# Side-chain changes in a minibinder against an invasion associated locus B family protein

The target is an invasion associated locus B family protein from Paracoccaceae. Its site consists mostly of loops, with a few strand residues, and mixes nonpolar side chains with charged ones.

Target sequence: MLAFVATCLAAAWAAPAAADPPGHRGGTAPERFLDWRMDCPEGACAISTRVLGAGGREVLRLGVSGAGERALVIATPLPLFLPDGVDLALGAGIKRQVPWRSCSASSGTCEARLPLDAETLAALRRERGGTVTLTLIEDQPVRIGFSLMGFTGALRALGPAAVTSGP

Starting binder, 69 residues in three helices: SIERQFWAELAQAAIGAKDDKELMEKADEVAEKFLKKNAGKVSEEQKKEIEKMKEQFKEILKEREKAKQ

This is the structural model for those sequences.
């Protein structure tokens, strides 16, 4: 008649953490919002959309992290002419030129980061899509369209910003 | 210009390729087809320039592949 030890430890997944480098997929299926989706790998949520080229490669990805200052991250694996950065257009009224911030040697993917002011965020919620103009090697501009269908719903699901300078 | 038209075709191949390895192969095909299509419109000097542009493009892709290690 020795003691029964019933220790029930719920192995809860960790609470959302600060922004960290994304590089691994989450465990469960992502939540979809039309052309946008939310993924929460290791509890760090982000929303994104992607554009596939004819060969099936993801030629463009746009995303917003749930942690830290709200910014639109623009990523591409295409062979860039880096000095020109990337041009974002949202309808007739919003045009932003964003420098490339970093590139991953292992994936060949470069990222640009646009902090979201109120004007840009309003355009992302209002428009059905936008365009990105990339400069490929040898100064060749390429225009890629992307969808904003589901962006507002995805952003709402991501939750409010960490009460920073965002809208 | 004929050189700008060639770059535009390489850029389209980059969008359509599934990776940089396939793009290197496509670059050879793009150049060959482009020179055949424009045979009456390009000088020998322009033909040499297009071949040089193709090789420069492929060298950049090779450096990108090397960096992935």
């Amino acid at each position: 008649m020795l003691a029964f030890v019933a220790t029930c430890l719920a192995a809860a997944w960790a609470a959302p953490a600060a922004a960290d480098p994304p590089g691994h997929r989450g465990g469960t299926a992502p939540e979809r919002f039309l052309d946008w989706r939310m993924d929460c790998p290791e509890g760090a949520c982000a929303i994104s959309t992607r554009v596939l080229g004819a060969g099936g490669r993801e030629v463009l990805r746009l995303g917003v992290s749930g942690a830290g200052e709200r910014a639109l991250v623009i990523a591409t694996p295409l062979p860039l002419f880096l000095p020109d950065g990337v041009d974002l257009a949202l309808g007739a009224g919003i045009k932003r030129q964003v420098p490339w911030r970093s590139c991953s040697a292992s994936s060949g993917t470069c990222e640009a980061r646009l902090p979201l002011d109120a004007e840009t965020l309003a355009a992302l919620r209002r428009e059905r899509g936008g365009t990105v103009t990339l400069t490929l090697i040898e100064d060749q501009p390429v225009r890629i369209g992307f969808s904003l269908m589901g962006f507002t719903g995805a952003l709402r699901a991501l939750g409010p910003a960490a009460v920073t300078s965002g809208p | 210009s004929i050189e700008r038209q060639f770059w535009a075709e390489l850029a389209q191949a980059a969008i359509g390729a599934k990776d940089d390895k396939e793009l290197m192969e496509k670059a050879d095909e793009v150049a060959e087809k482009f020179l055949k299509k424009n045979a009456g419109k390009v000088s020998e000097e322009q033909k040499k320039e297009i071949e040089k542009m193709k090789e420069q493009f492929k060298e950049i892709l090779k450096e990108r592949e090397k960096a992935k290690q």

All structures and outcomes are computed, so every statement about binding is a prediction from a modelled interface, not a measurement.

Initially, binder helix 1 reaches target Gly55, Arg57, Glu138 and Val142, helix 2 pairs with target Arg57, and helix 3 lies against target Pro79, Ser106 and Ile137. Every change is made in the binder, and each mutant is compared with the baseline, the best design so far.

## 1. Positions 16, 57 and 60

The changes are glycine 16 to aspartate, phenylalanine 57 to leucine and isoleucine 60 to lysine. Gly16 shares a backbone hydrogen bond with target Gly55, and the other two rest on target Ile137. The modelled interface deteriorates sharply, leaving no reliable pose. Reduced nonpolar cover of Ile137 may contribute.

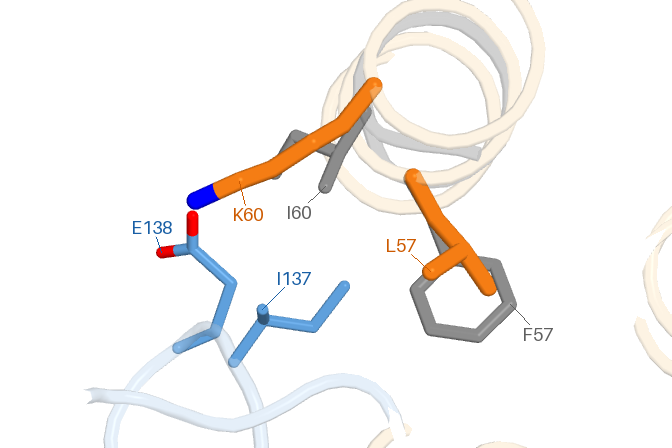
Binder isoleucine 60 to lysine and phenylalanine 57 to leucine, overlaid on the baseline pose, with old side chains gray, new ones orange and target Ile137 and Glu138 blue. Here and below, any dashes link polar atoms that lie close in one sampled model; the description keeps to bonds found in a majority of the models.

## 2. Positions 8, 17 and 18

This mutant combines alanine 8 to serine, alanine 17 to glutamate and lysine 18 to alanine. The original residues only graze target Gln140, Arg57 or Gly55. Predicted affinity is much lower, and the binder's placement becomes uncertain. Such faint contacts do not explain the loss.

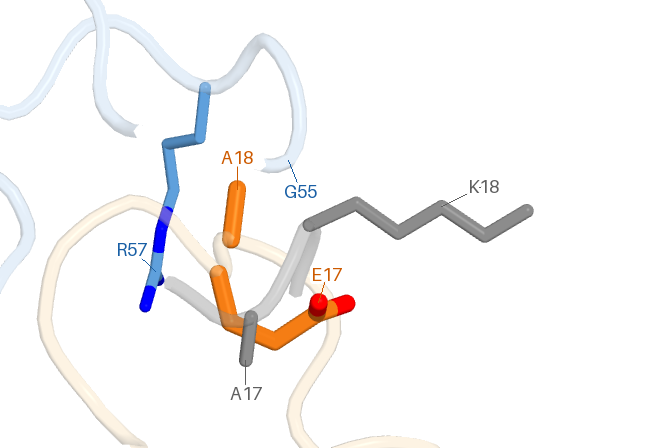
Lysine 18 to alanine and alanine 17 to glutamate, overlaid near target Gly55 and Arg57.

## 3. Positions 8, 14, 15 and 60

Alanine 8 to histidine accompanies alanine 14 to methionine, isoleucine 15 to phenylalanine and isoleucine 60 to tryptophan. These positions meet target Gln140, Arg57, Val142 and Ile137, respectively. The modelled interface deteriorates greatly, with no dependable pose. Four larger side chains may crowd the contact face.

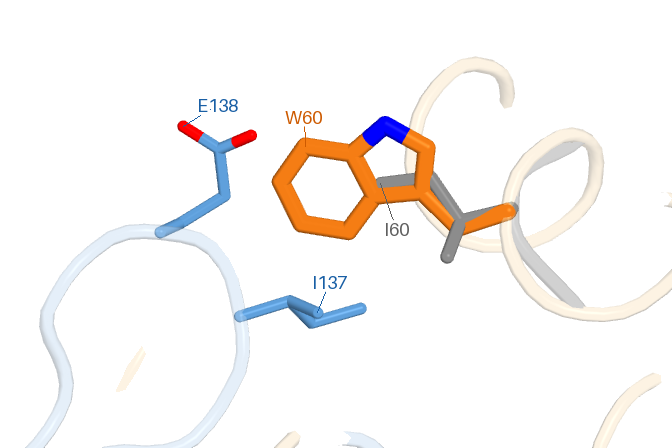
Isoleucine 60 to tryptophan, overlaid near target Ile137 and Glu138.

## 4. Positions 7, 56 and 60

The changes are tryptophan 7 to lysine, glutamine 56 to lysine and isoleucine 60 to lysine. Trp7 lies against target Glu138 and Ile60 against target Ile137, while Gln56 has no lasting contact. Predicted affinity is much higher, and this mutant becomes the baseline.

Lys7 forms salt bridges with target Glu138 and Asp139 and lies along Ile137 and Gln140. Lys60 meets target Phe81, Lys56 brushes target Phe81 and Glu138, and binder Leu10 gains contact with Ile137. Lysine plausibly suits this acidic loop by offering a positive tip on a nonpolar stem, although no single change is isolated.

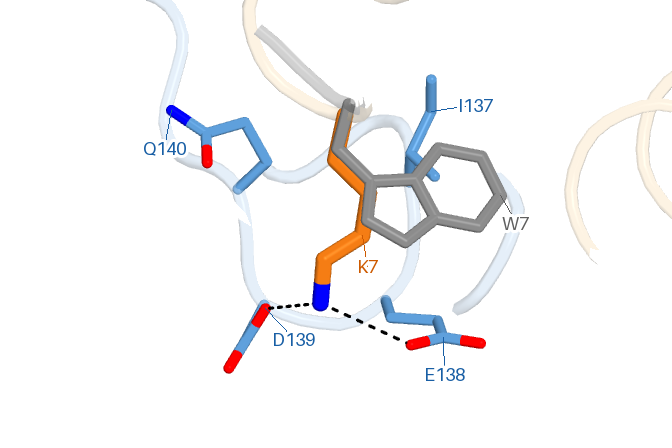
Tryptophan 7 to lysine beside target Ile137, Glu138, Asp139 and Gln140.

## 5. Positions 11, 18, 57 and 67

This mutant carries alanine 11 to phenylalanine, lysine 18 to leucine, phenylalanine 57 to valine and alanine 67 to methionine. Lys18 contacts target Gly55, Phe57 covers target Pro79 and Ile137, and the alanines sit near target Leu136 and Ser106, respectively. The modelled interface deteriorates severely and its geometry is unresolved. A ring may not fit at position 11, and valine may leave a gap.

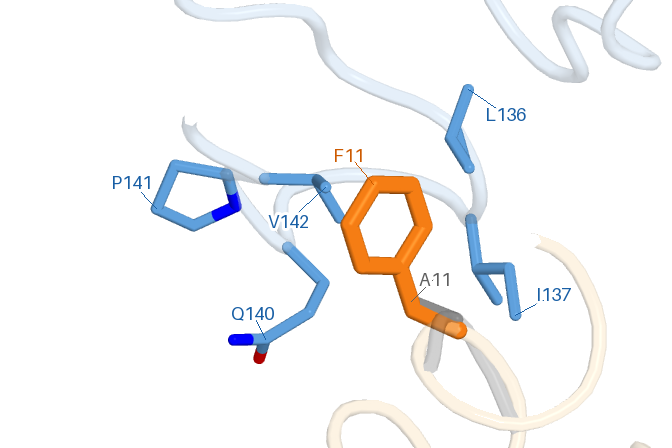
Alanine 11 to phenylalanine, overlaid near target Leu136, Ile137, Gln140 and Val142.

## 6. Positions 8, 17 and 57

Alanine 8 to tyrosine joins alanine 17 to glutamate and phenylalanine 57 to valine. Ala8 skims target Gln140, Ala17 skims target Gly55 and Arg57, and Phe57 spans target Pro79 and Ile137. Predicted affinity is far lower, with no convincing pose. Valine is probably too short to replace the ring.

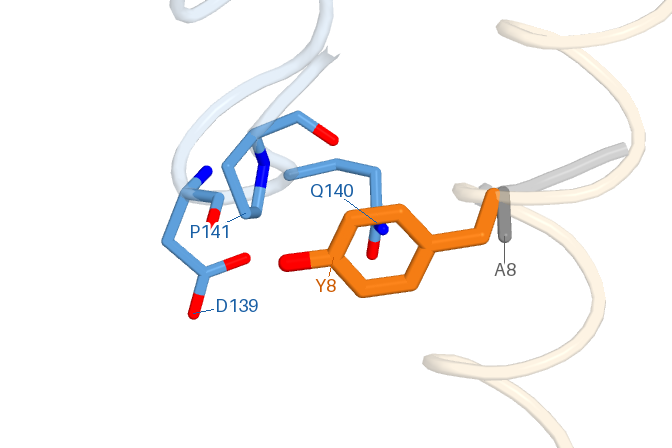
Alanine 8 to tyrosine, overlaid near target Asp139, Gln140 and Pro141.

## 7. Positions 10, 23, 60 and 67

The changes are leucine 10 to glycine, leucine 23 to phenylalanine, lysine 60 to isoleucine and alanine 67 to leucine. Leu10 contacts target Ile137 and Lys60 target Phe81, while the others touch only lightly. The modelled interface deteriorates markedly, leaving placement uncertain. Glycine removes a packing side chain and may loosen helix 1.

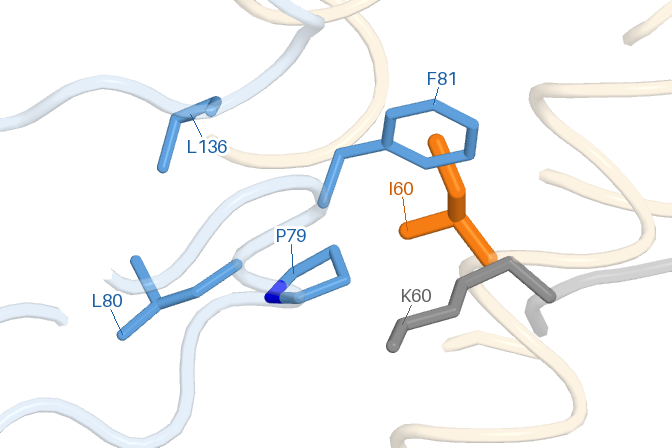
Lysine 60 to isoleucine, overlaid near target Pro79, Leu80 and Phe81.

## 8. Positions 4, 7, 15 and 18

Arginine 4 to lysine comes with lysine 7 to tryptophan, isoleucine 15 to alanine and lysine 18 to aspartate. Arg4 grazes target Gln140, Lys7 pairs with the acidic loop, Ile15 meets target Leu78, Val142 and Ile144, and Lys18 meets target Gly55. Much lower predicted affinity follows, without a reliable pose. Lost salt bridges and nonpolar packing are likely contributors.

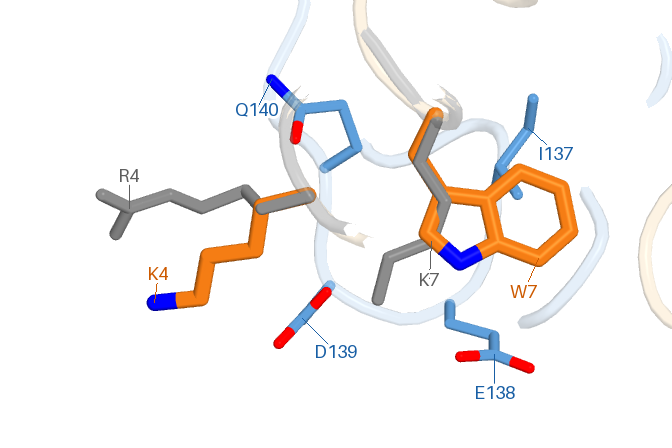
Lysine 7 to tryptophan and arginine 4 to lysine, overlaid near target Ile137 through Gln140.

## 9. Positions 15, 16, 24 and 53

This mutant combines isoleucine 15 to methionine, glycine 16 to aspartate, methionine 24 to isoleucine and methionine 53 to isoleucine. Ile15 contacts target Leu78, Val142 and Ile144, Gly16 hydrogen-bonds to target Gly55, and neither methionine has a steady target partner. The modelled interface improves, and all four changes enter the baseline.

Met15 reaches target Val59, Val142 and Ile144, while Asp16 keeps the backbone bond and adds contact with target Ala54. Binder Lys60 shifts from target Phe81 to Pro79, and Lys7 loses its salt bridge to target Glu138. Flexible methionine may fit the nonpolar strands better, but the other changes could also contribute.

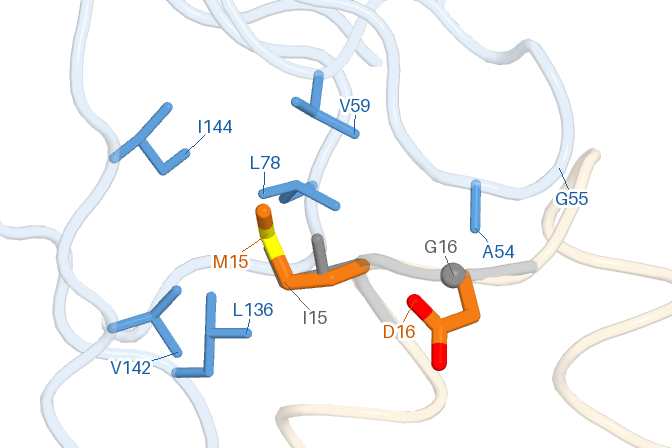
Isoleucine 15 to methionine and glycine 16 to aspartate beside target Ala54, Gly55, Val59, Val142 and Ile144.

## 10. Positions 7, 8, 14 and 18

The changes are lysine 7 to histidine, alanine 8 to glutamine, alanine 14 to tyrosine and lysine 18 to tyrosine. Lys7 lies along target Ile137 and Gln140, the Ala14 backbone bonds to target Arg57, and the others make marginal contacts. Predicted affinity is far lower and the pose is doubtful. Tyrosine may obstruct the close approach at position 14.

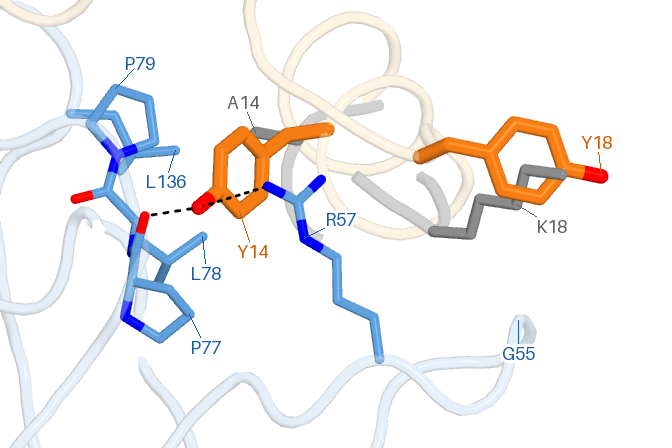
Alanine 14 to tyrosine and lysine 18 to tyrosine beside target Gly55, Arg57 and Leu78.

## 11. Positions 10, 14, 20 and 57

Leucine 10 to arginine accompanies alanine 14 to isoleucine, aspartate 20 to leucine and phenylalanine 57 to tyrosine. Leu10 and Phe57 share target Ile137, while Ala14 and Asp20 engage target Arg57. The modelled interface deteriorates steeply, with no settled arrangement. Removing the Asp20 salt bridge and placing charge against Ile137 could both be costly.

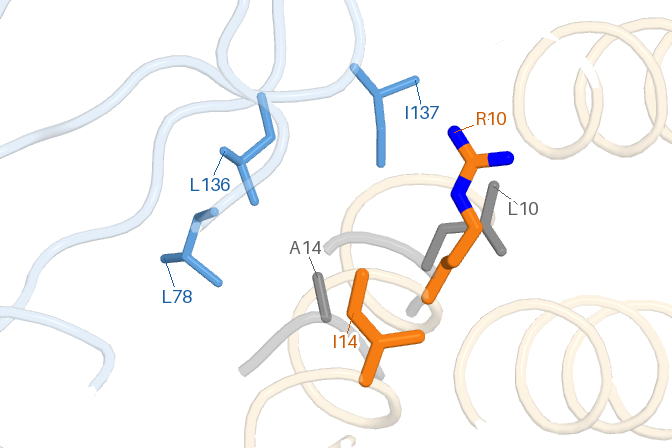
Alanine 14 to isoleucine and leucine 10 to arginine, overlaid near target Leu78, Leu136 and Ile137.

## 12. Positions 7, 15 and 16

This mutant carries lysine 7 to tryptophan, methionine 15 to valine and aspartate 16 to glycine. Lys7 contacts target Ile137 and Gln140, Met15 the nonpolar strands, and Asp16 target Ala54 and Gly55. Predicted affinity is much lower, and no clear pose emerges. Valine may lack reach, and tryptophan offers the acidic loop no countercharge.

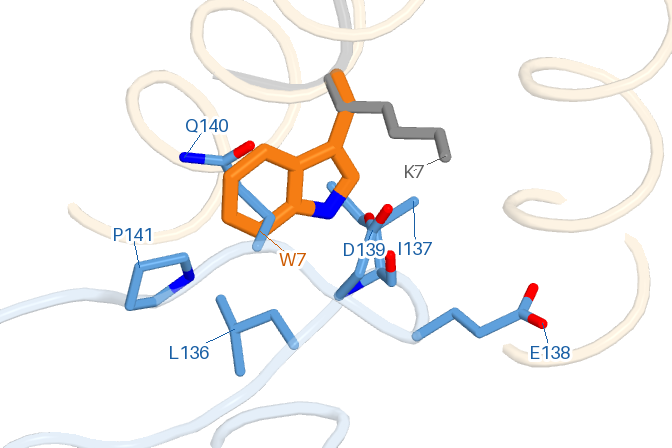
Lysine 7 to tryptophan, overlaid near target Leu136 through Pro141.

## 13. Positions 7, 20, 56 and 60

Lysine 7 to tryptophan joins aspartate 20 to glutamine, lysine 56 to histidine and lysine 60 to valine. Lys7 lines the acidic loop, Asp20 pairs with target Arg57, and Lys56 has no steady contact. Lys60 touches target Pro79 and hydrogen-bonds to the Leu80 backbone. The modelled interface deteriorates greatly and placement is unreliable, perhaps because several polar interactions weaken together.

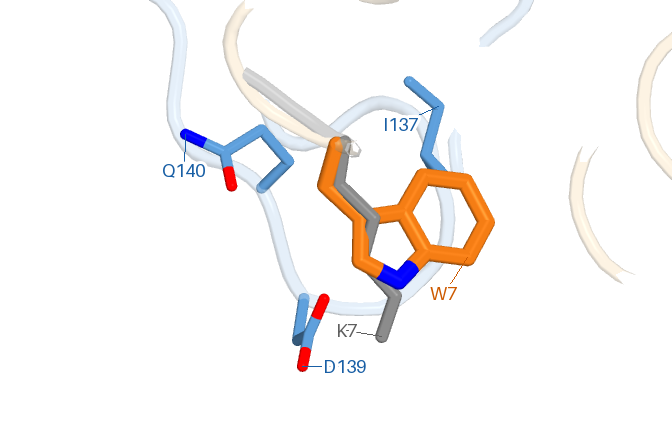
Lysine 7 to tryptophan, overlaid near target Ile137, Asp139 and Gln140.

## 14. Positions 18, 20, 57 and 64

The changes are lysine 18 to arginine, aspartate 20 to proline, phenylalanine 57 to valine and arginine 64 to glutamine. Lys18 brushes target Arg57, which pairs with Asp20. Phe57 and Arg64 rest on target Pro79, and Arg64 bonds to the backbone of target Pro77 and Gly108. Predicted affinity is far lower, without a credible pose. The shorter replacements probably cannot sustain this network.

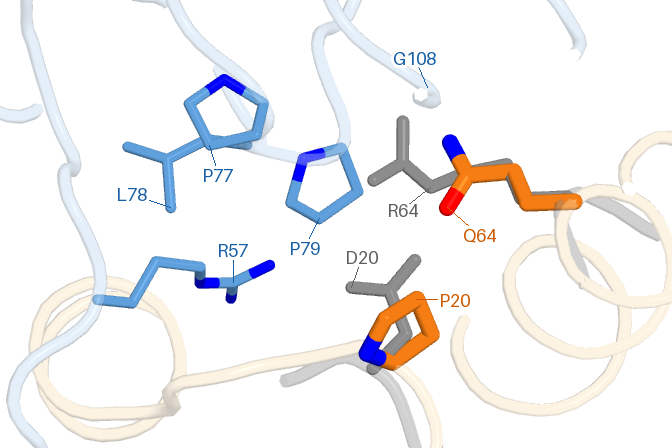
Arginine 64 to glutamine and aspartate 20 to proline, overlaid near target Arg57, Pro77, Pro79 and Gly108.

## 15. Positions 15, 57 and 60

Methionine 15 to phenylalanine comes with phenylalanine 57 to isoleucine and lysine 60 to arginine. Met15 covers the nonpolar strands, Phe57 target Pro79 and Ile137, and Lys60 target Pro79 and Leu80. The modelled interface deteriorates sharply.

Phe15 keeps the strand contacts, but Ile57 retains only target Ile137, and Arg60 makes glancing contacts without the backbone bond. Binder Lys7 regains its salt bridge to target Glu138, and Ala11 settles against target Leu136 and Gln140. A looser fit around Pro79 may outweigh these gains.

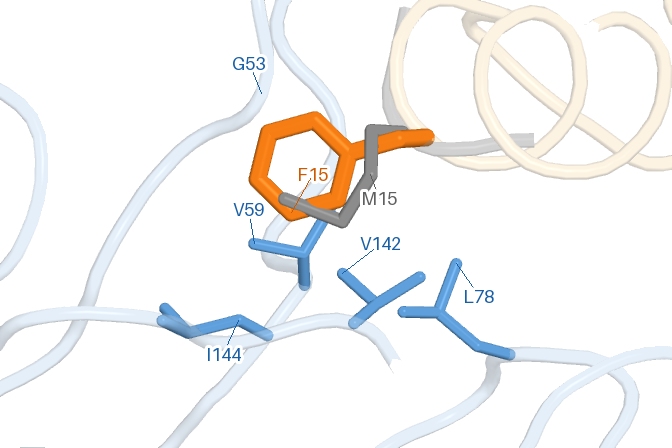
Methionine 15 to phenylalanine beside target Val59, Leu78, Val142 and Ile144.

## 16. Positions 4, 18, 19 and 20

This mutant combines arginine 4 to glutamate, lysine 18 to leucine, aspartate 19 to isoleucine and aspartate 20 to leucine. Arg4 skims target Gln140, and the others border target Arg57, with Asp20 forming the salt bridge. Predicted affinity is much lower and the pose is unresolved. Nonpolar replacements likely leave Arg57 without a charge partner.

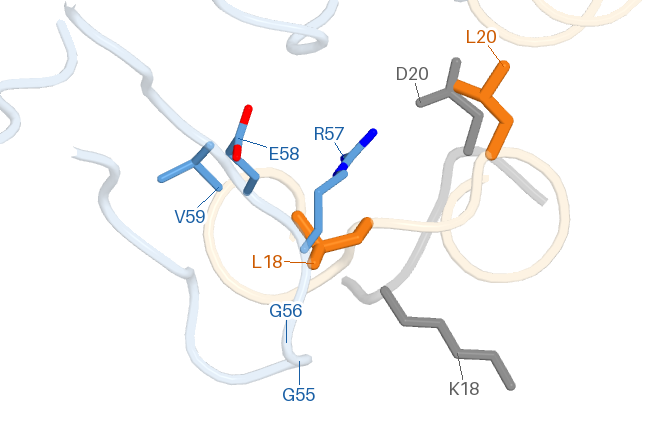
Aspartate 20 to leucine and lysine 18 to leucine, overlaid near target Gly55 through Val59.

## 17. Positions 7, 10 and 68

Lysine 7 to histidine accompanies leucine 10 to asparagine and lysine 68 to serine. Lys7 and Leu10 lean on target Ile137, and Lys68 on target Ser106. The modelled interface deteriorates severely, leaving no trustworthy pose. Histidine and asparagine may cover nonpolar Ile137 poorly.

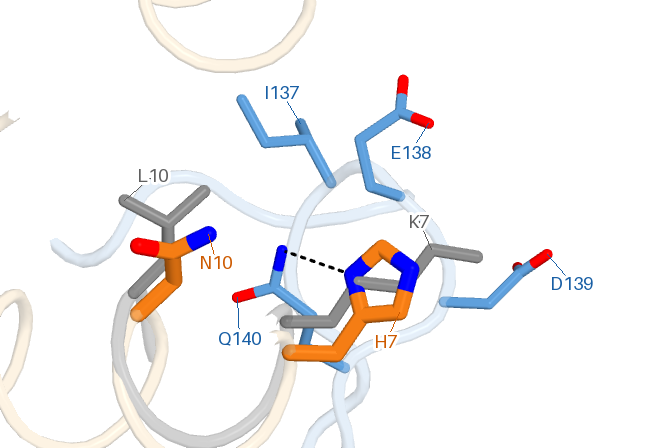
Lysine 7 to histidine and leucine 10 to asparagine beside target Ile137 through Gln140.

## 18. Positions 16, 19 and 53

The changes are aspartate 16 to tyrosine, aspartate 19 to glutamine and isoleucine 53 to tyrosine. Asp16 contacts target Ala54 and Gly55, Asp19 grazes target Arg57, and Ile53 has no persistent contact. Far lower predicted affinity results, with uncertain placement. Added bulk or reduced negative charge near Arg57 may be responsible.

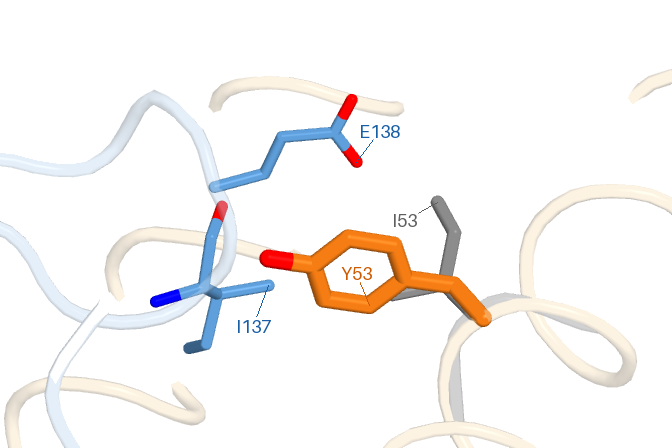
Isoleucine 53 to tyrosine, overlaid near target Ile137 and Glu138.

## 19. Positions 14, 18 and 68

Alanine 14 to tyrosine joins lysine 18 to glutamine and lysine 68 to threonine. The Ala14 backbone bonds to target Arg57, Lys18 brushes the same loop, and Lys68 meets target Ser106. The modelled interface deteriorates greatly, with no dependable pose. Every mutant that enlarges Ala14 fares similarly, suggesting limited room, although none isolates it.

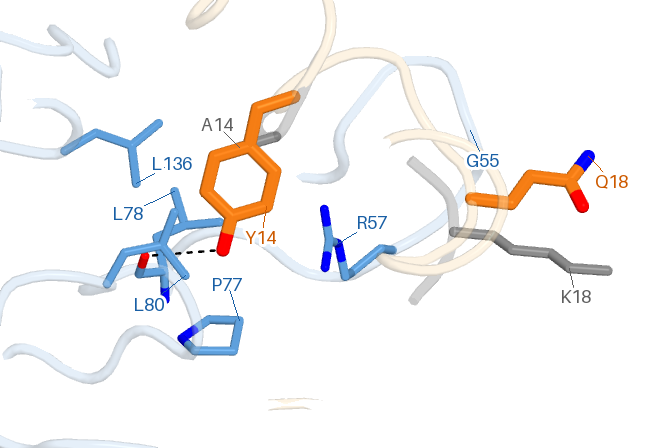
Alanine 14 to tyrosine and lysine 18 to glutamine beside target Gly55, Arg57 and Leu78.

## What the predictions favor

The best design is mutant 9, with much higher predicted affinity than the starting binder. It carries Lys7, Lys56 and Lys60 from mutant 4, together with Met15, Asp16, Ile24 and Ile53.

Final sequence: SIERQFKAELAQAAMDAKDDKELIEKADEVAEKFLKKNAGKVSEEQKKEIEKIKEKFKEKLKEREKAKQ

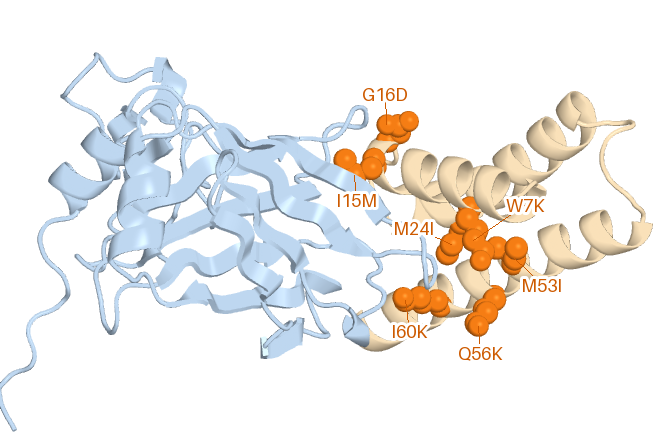
The final complex, with the target pale blue, the binder pale orange and side chains that differ from the start as orange spheres.

On binder helix 1, the predictions favor lysine at 7 beside the acidic loop, leucine at 10 against target Ile137, small residues at 11 and 14, and a flexible nonpolar chain at 15 over target Val59, Val142 and Ile144. They also favor a backbone hydrogen bond from position 16 to target Gly55 and an acid at 20 facing target Arg57.

On helix 3, the favored arrangement surrounds target Pro79 with binder Phe57, Lys60, Leu61 and Arg64. The two long basic side chains hydrogen-bond to the target backbone, and binder Lys68 reaches target Ser106. Phe57 appears especially worth keeping: every mutant replacing it has much lower predicted affinity, including mutant 1, whose other two changes both occur in the best design.

Because changes always come in groups, these preferences remain inferences. The predictions argue against bulk at binder positions 11 and 14, aromatic residues at 7, glycine or polar residues at 10, shorter side chains at 15 and 57, and loss of the negative charge at 20.